# Fitting a minibinder to a RidA family protein

The surface this binder covers is mostly loop, bordered by a stretch of helix, on a RidA family protein from Rhodobacterales.

The target sequence: MVNSIYSKNLPTHENPIPHAAKVNNLIMSSAISGKDKNTGLYSPEKESQIKIAFKYFRELLASCNCSPQDVIKIDMFFQDKNDRTLVNKFWEETYPNINLRPARHSHQSALPKGCIFQITFTALKKD

The starting binder, 64 residues long: QQDEEEDEDAANYPGLKGMTKRARVLRALADWQQKLANGEVRTVDDWDDGKIYLQQLAAIDAAQ

This is the structural model for those sequences.
Amino acid sequence: MVNSIYSKNLPTHENPIPHAAKVNNLIMSSAISGKDKNTGLYSPEKESQIKIAFKYFRELLASCNCSPQDVIKIDMFFQDKNDRTLVNKFWEETYPNINLRPARHSHQSALPKGCIFQITFTALKKD
Amino acid sequence: QQDEEEDEDAANYPGLKGMTKRARVLRALADWQQKLANGEVRTVDDWDDGKIYLQQLAAIDAAQ
Repeated sequence: MVNSIYSKNLPTHENPIPHAAKVNNLIMSSAISGKDKNTGLYSPEKESQIKIAFKYFRELLASCNCSPQDVIKIDMFFQDKNDRTLVNKFWEETYPNINLRPARHSHQSALPKGCIFQITFTALKKD
Repeated sequence: QQDEEEDEDAANYPGLKGMTKRARVLRALADWQQKLANGEVRTVDDWDDGKIYLQQLAAIDAAQ
């Protein structure tokens, strides 16, 4: 049976959806973006949005009782796919060991106004 | 696009209800300035918060 996960450390979604859903040890997230939860705004600086999105990625994993090491797939969505190299700094900070990185796929997508970047993840928590 | 998300976004963020985008950023900046005065801005991330709010304010003012 699906269990919905809501995290108070992330911005509330505009739509009535959870931040993540869990069935047994399988966890899948909704979209994670760099919207500042204190202002409800996106930074005009792309690096700042990406940094905030990665911060929320880690906080949501913690809310799911997981860590980045439990993630097997990250989908990244860009307003401009040429921005995909801008994430590599934060990616390498999160996954410094090249043999322990999850799968990563970049998509170009129409995102909300002001949003340049979103993440979704799939995680499998080992018991 | 004419979607006025700031008022609807404010309704979805309980502490922001009834505030314009500019008012929300000014409050966040004022809170950050109080942290600075209290010696609570210590890490690179803490300093980056202040920079982010200034960037947001500049973007709002440039759009007017």

All structures here are predicted, and every outcome is computed from their interfaces, not measured. Each round mutates the parent, the best binder so far.

## Round 1

Is binding lost with E5N, D9T and D48M? The parent has no reliable pose, so its contacts are unknown.

No, predicted binding is about the same without these three negative charges. The parent stays.

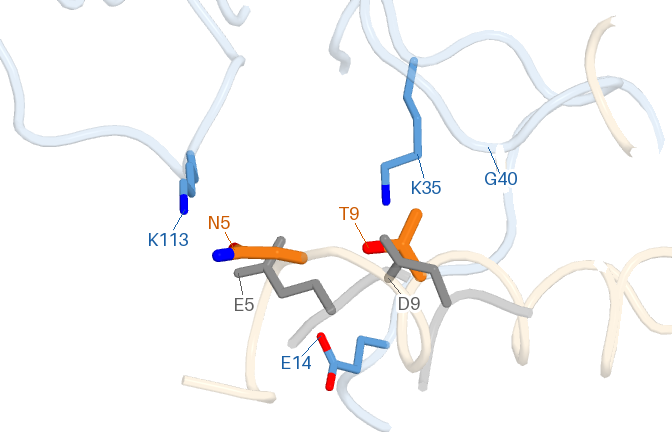
D9T and E5N near target Glu14 and Lys35, with old side chains gray, new ones orange and target residues blue. Here and below, any dashes link polar atoms that lie close in one sampled model; some don't hold up in repeat predictions, and the text doesn't count them.

## Round 2

Say D45E and I52H go into the binder's second helix. Gain, loss, or no real change?

A predicted loss, with no dependable pose to explain it. Both are dropped.

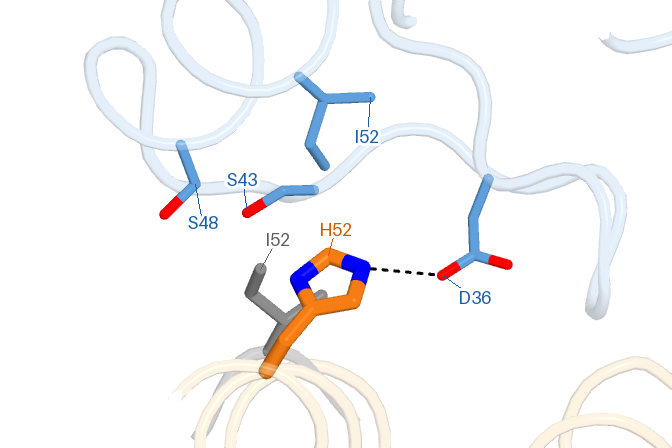
I52H with target Asp36, Ser43, Ser48 and Ile52.

## Round 3

With E5K in a loop and Q56Y in the second helix, is binding tightened or loosened?

Loosened, by the look of the prediction. Placement remains uncertain, and the parent stands.

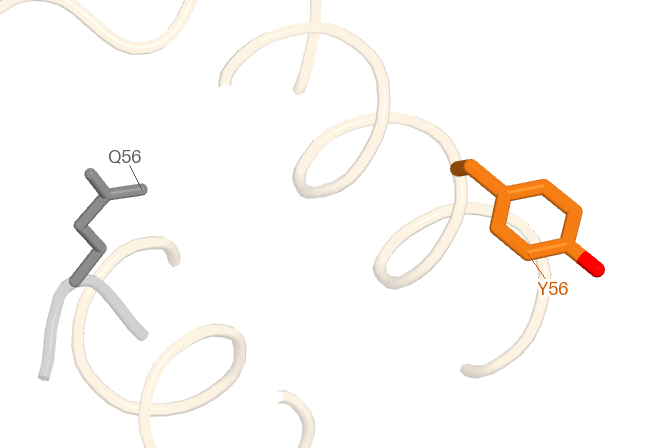
Q56Y, with the old binder overlaid on the new pose and no target residue close enough to draw.

## Round 4

Do the loop mutations Q1L and E5D do anything to binding at all?

Not really, they are computed to be neutral. Neither is kept.

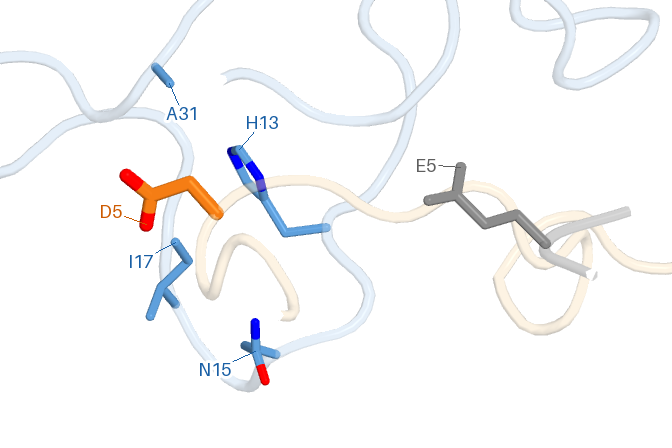
E5D near target His13, Asn15 and Ile17, with the old binder overlaid on the new pose.

## Round 5

Would Q56F and I60V, in the second helix, strengthen the binder's grip?

No, they weaken the predicted grip. The binder still finds no definite seat, and both are discarded.

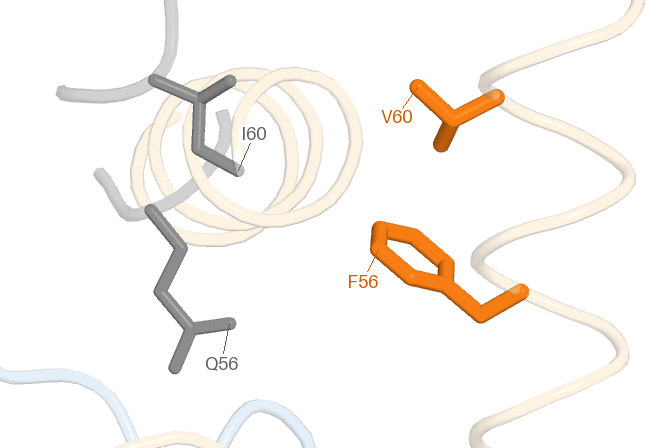
Q56F and I60V, with the old binder overlaid on the new pose and no target residue in range.

## Round 6

What's the verdict on the loop mutations N12R and Y13S?

Neutral. Modelled binding is essentially unchanged, and the parent stays.

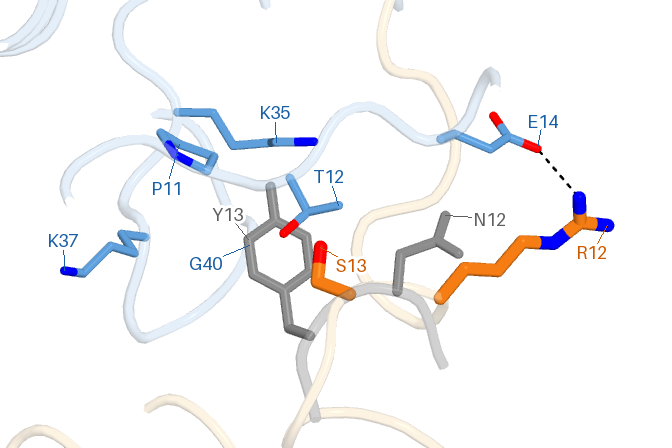
Y13S and N12R with target Pro11, Thr12 and Glu14.

## Round 7

Is binding lost with L16W in a loop and K21R in the first helix?

No, the prediction stays level. The larger side chains settle no pose and are left behind.

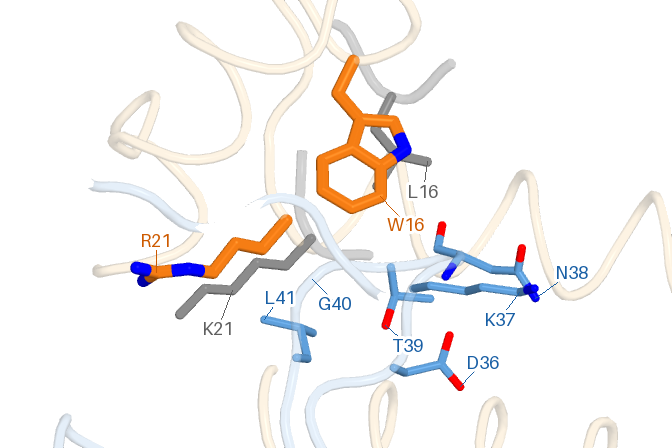
L16W and K21R along target Asp36 to Leu41.

## Round 8

Say the binder takes D9E in a loop and D45W in the second helix. Gain, loss, or no real change?

No real change is predicted, so the parent continues.

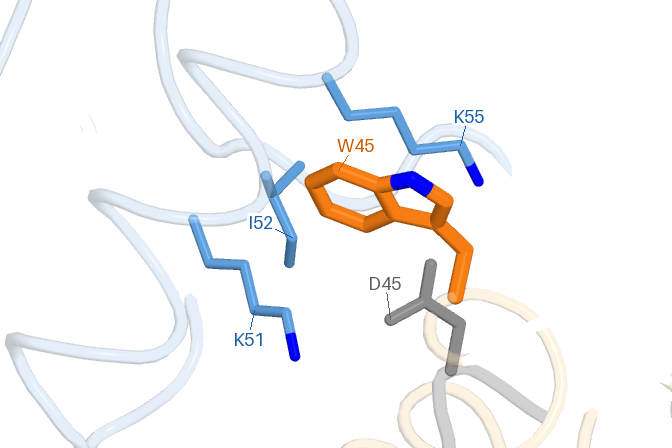
D45W with target Lys51, Ile52 and Lys55.

## Round 9

With R24S and V25S in the first helix and D45Y in the second, is binding tightened or loosened?

Loosened, as modelled. Serines may destabilize the helix, though no trustworthy pose supports that guess. The starting design remains the parent.

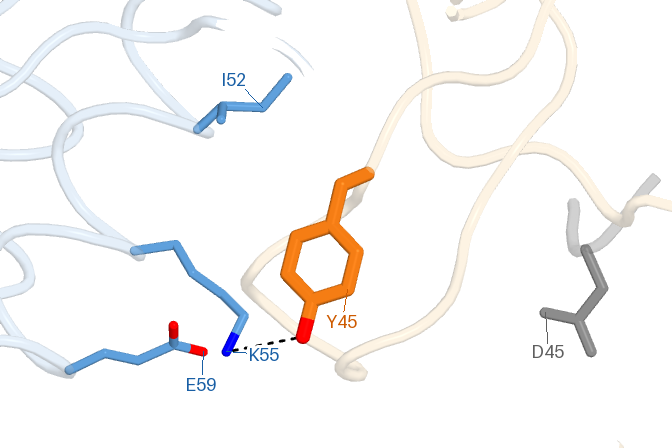
D45Y near target Ile52, Lys55 and Glu59, with the old binder overlaid on the new pose.

## Round 10

Do L16F in a loop and Q55E in the second helix do anything to binding?

Yes, they strengthen predicted binding, and this becomes the parent. A definite pose appears: binder Phe16 lies against target Asn38, Thr39 and Gly40, while binder Glu55 hydrogen-bonds to target Ser43 and Ser48 and rests against Glu45. A carboxylate accepts hydrogen bonds well from serine hydroxyls and may anchor the helix, though this round alone cannot separate the two mutations.

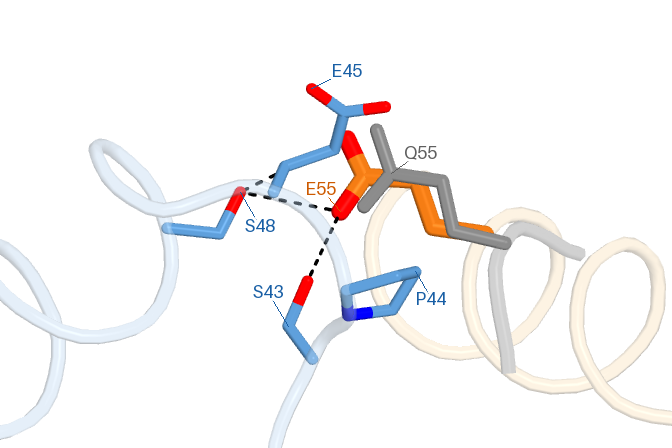
Q55E with target Ser43, Pro44, Glu45 and Ser48.

## Round 11

Would Y13R, K21R and I60V strengthen the grip? In the parent, Tyr13 rests on target Pro11 and Lys21 on target Leu41, which binder Ile60 only grazes.

No, predicted binding stays roughly where it was. The pose shifts, and Arg13 hydrogen-bonds to the target's Thr12 backbone and forms a salt bridge with its Glu14. Repulsion from target Lys35, which also loses its salt bridge to binder Asp9, may cancel the benefit. Arg21 and Val60 meet Leu41 as their predecessors do. The parent stays.

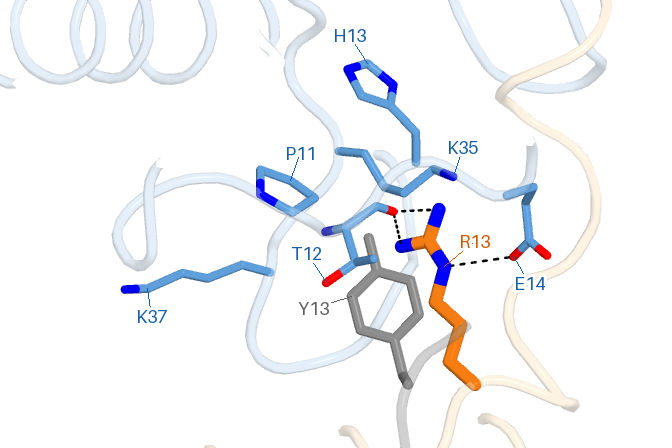
Y13R with target Pro11, Thr12, Glu14 and Lys35.

## Round 12

What's the verdict on E55Y and A59I? The parent's Glu55 bridges the two target serines, and Ala59, a helical turn away, sits on target Pro44.

Unfavourable, with far weaker predicted binding and no reliable pose. Tyrosine is probably too bulky to reproduce the bridge, though isoleucine could also crowd Pro44. Both are dropped.

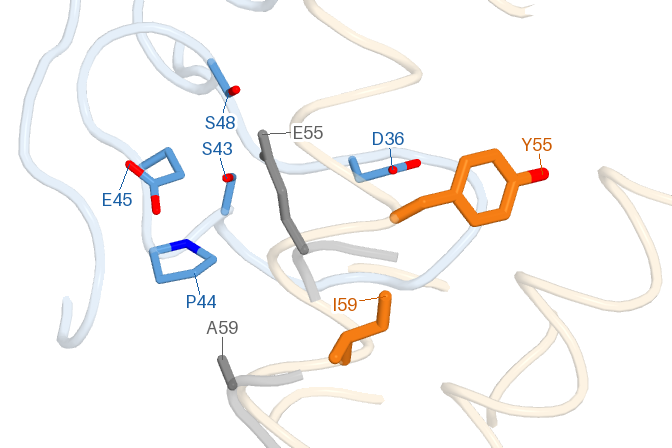
E55Y and A59I overlaid on the parent's pose, near target Ser43, Pro44 and Ser48.

## Round 13

Is binding lost with N12G and F16L? In the binder's loop, Asn12 brushes target Thr12, His13 and Glu14, and Phe16 covers target Asn38 to Gly40.

No, it is predicted to be preserved. Gly12 skims only Thr12, and Leu16 keeps Asn38 and Thr39 but misses Gly40. Restoring leucine at little apparent cost suggests that Glu55 supplies most of the gain in round 10. The parent keeps Asn12 and Phe16.

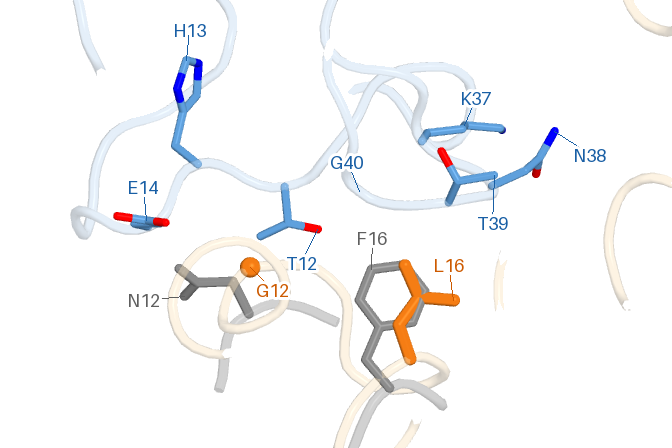
F16L and N12G with target Thr12, Asn38, Thr39 and Gly40.

## Round 14

Say V44K and Q56I go into the second helix. Gain, loss, or no real change? Val44 has no consistent target contact, while Gln56 hydrogen-bonds to target Asp36 and Thr39 and leans on Thr39 and Leu41.

A large predicted gain, and both are carried forward. The pose shifts: Ile56 nestles against target Leu41, Tyr42 and Ser43, binder Ile52 and Tyr53 reach target Asp36, and binder Asp45 meets target Lys55. Binder Asp9, Tyr13 and Arg24 give up contacts.

A branched nonpolar side chain plausibly fits Leu41 and Tyr42 better than glutamine. Lys44 lands near target Lys51, which looks repulsive, but neither mutation is tested alone.

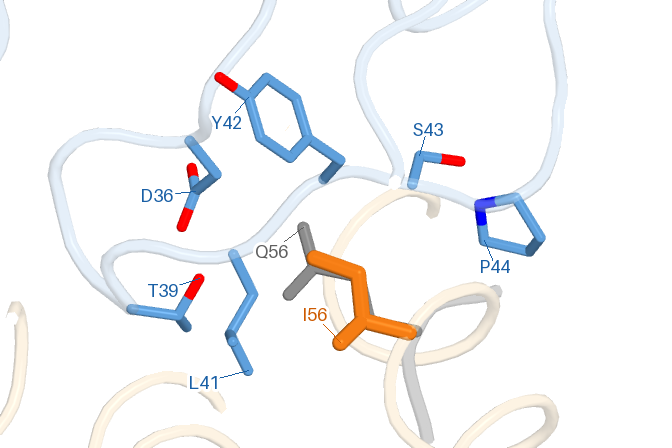
Q56I with target Asp36, Thr39, Leu41, Tyr42 and Ser43.

## Round 15

With D9E, Y53F and E55Q, is binding tightened or loosened? Binder Asp9 grazes target Glu14, Tyr53 lies on target Asp36, Asn38 and Thr39 with a hydrogen bond to Asn38, and Glu55 holds the serines.

Loosened, going by the model, so the parent stands. Phe53 keeps the packing but loses the hydrogen bond. Gln55 still bonds to both serines, perhaps less strongly as a neutral amide. Glu9 pairs with target Lys35 but approaches the negative Glu14. Any of these could contribute, despite new contacts from binder Asn12 and Tyr13.

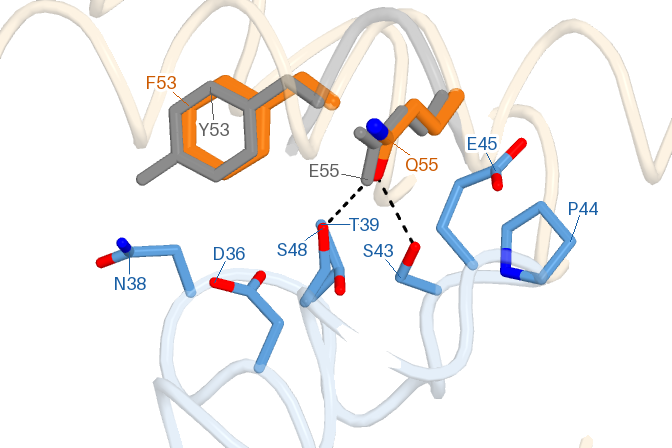
E55Q and Y53F with target Asp36, Asn38, Ser43 and Ser48.

## Round 16

Do F16S, A28N and E55N do anything to binding? Phe16 covers target Asn38 to Gly40, Ala28 in the first helix just reaches Asn38 and Thr39, and Glu55 bridges the serines.

Yes, they greatly weaken predicted binding, leaving no dependable pose. Asparagine may be too short for the bridge and serine too small to cover the target loop, while Asn28 could crowd it. None is kept.

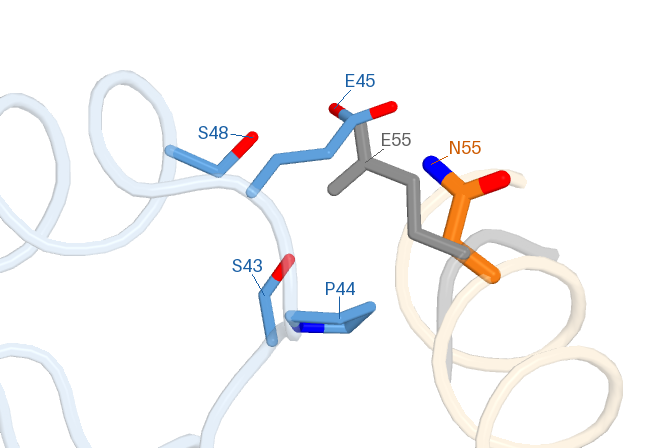
E55N with target Ser43, Pro44, Glu45 and Ser48.

## Round 17

Would A10D, G50L and I52V strengthen the grip? Loop residue Ala10 brushes target Gly40. In the second helix, Gly50 has no regular partner, and Ile52 touches Asp36 and the target's own Ile52.

Yes, they strengthen computed binding, making this the parent. Val52 keeps the same partners, Asp10 only grazes target Leu41, and Leu50 makes no lasting contact. Elsewhere, binder Tyr13 reaches target Gly40, Arg24 trades a hydrogen bond for packing on target Thr39, and binder Val25 and Asp45 lose contacts. None of this clearly explains the gain, though replacing glycine may steady the helix.

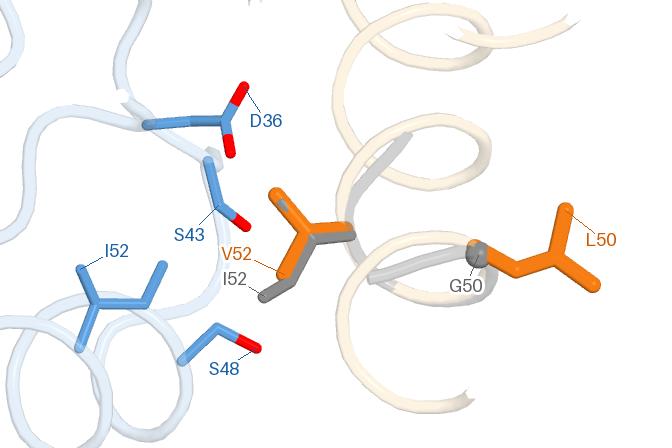
I52V and G50L with target Asp36, Ser43, Ser48 and Ile52.

## Round 18

What's the verdict on F16Q and R24L? Phe16 lies across target Asn38 to Gly40, and Arg24 presses on Thr39 from the first helix.

Unfavourable, with weaker predicted binding, so both are discarded. Gln16 swaps packing for a hydrogen bond to the Asn38 backbone, and Leu24 hardly reaches Thr39. The lost packing seems to outweigh that bond and another from binder Tyr13 to the target's Lys37 backbone.

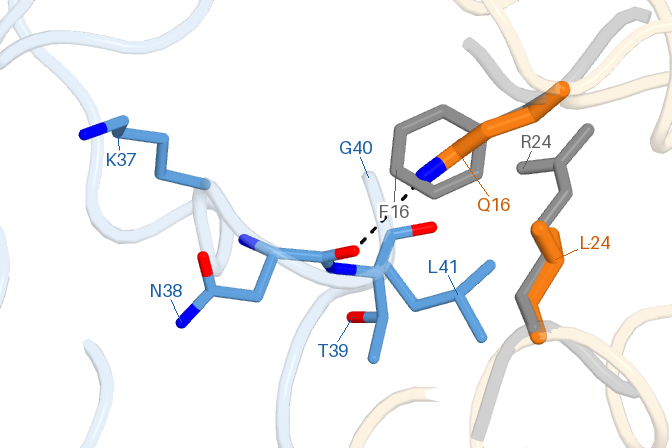
F16Q and R24L along target Lys37 to Leu41.

## Round 19

Is binding lost with D45N and E55K? Binder Asp45 skims target Lys55, while binder Glu55 bonds to the serines and rests on target Pro44 and Glu45.

Yes, predicted binding declines sharply, and the parent stays. Asn45 remains peripheral, but the new lysine keeps only Pro44. Binder Val52 also leaves target Ile52, and binder Tyr53 leaves target Asp36. Lysine's charged amine cannot accept the serines' hydrogen bonds, which is the likely cause.

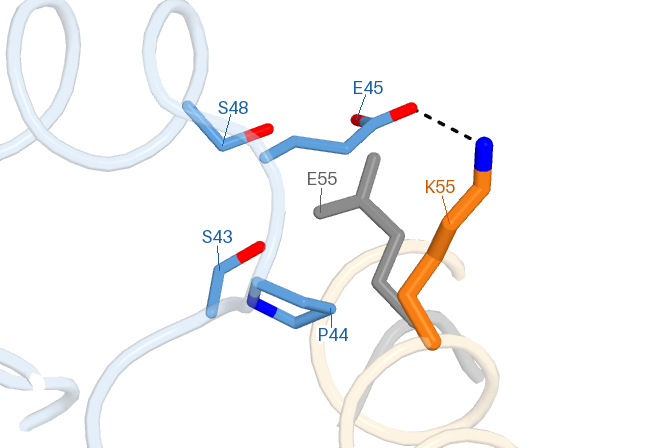
E55K with target Ser43, Pro44, Glu45 and Ser48.

## What does this target want from a binder?

The best design comes from round 17 and carries A10D, L16F, V44K, G50L, I52V, Q55E and Q56I. It is predicted to bind far better than the start, in a well-defined pose.

Its sequence: QQDEEEDEDDANYPGFKGMTKRARVLRALADWQQKLANGEVRTKDDWDDLKVYLEILAAIDAAQ

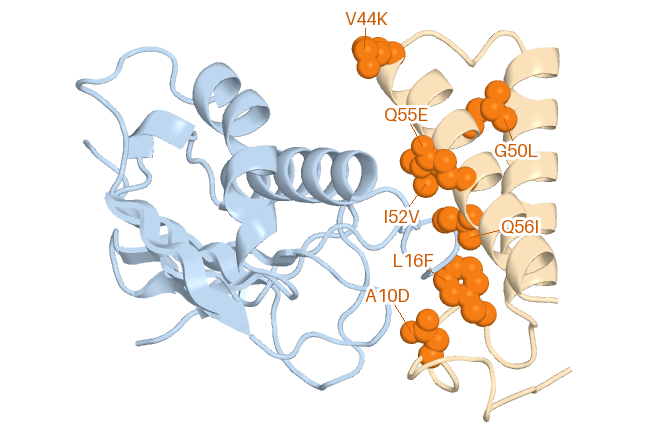
The final complex, with the target pale blue, the binder pale orange and side chains that differ from the start as orange spheres.

The predictions favour an interface carried by the binder's second helix. The clearest preference is glutamate at 55, bridging target Ser43 and Ser48. Around it, they favour isoleucine at 56 against target Leu41 and Tyr42, a branched nonpolar residue at 52, and tyrosine at 53 bonding to target Asn38. Alanine at 59 fits against target Pro44. Outside that helix, phenylalanine or leucine at 16 covers target Asn38 and Thr39, with binder Arg24 alongside.

Because mutations come in groups, these preferences are inferences. The predictions argue against tyrosine, asparagine, lysine or even glutamine at 55, and against polar replacements at 16. They also caution against trading packing for a hydrogen bond, or adding a salt bridge beside a like charge.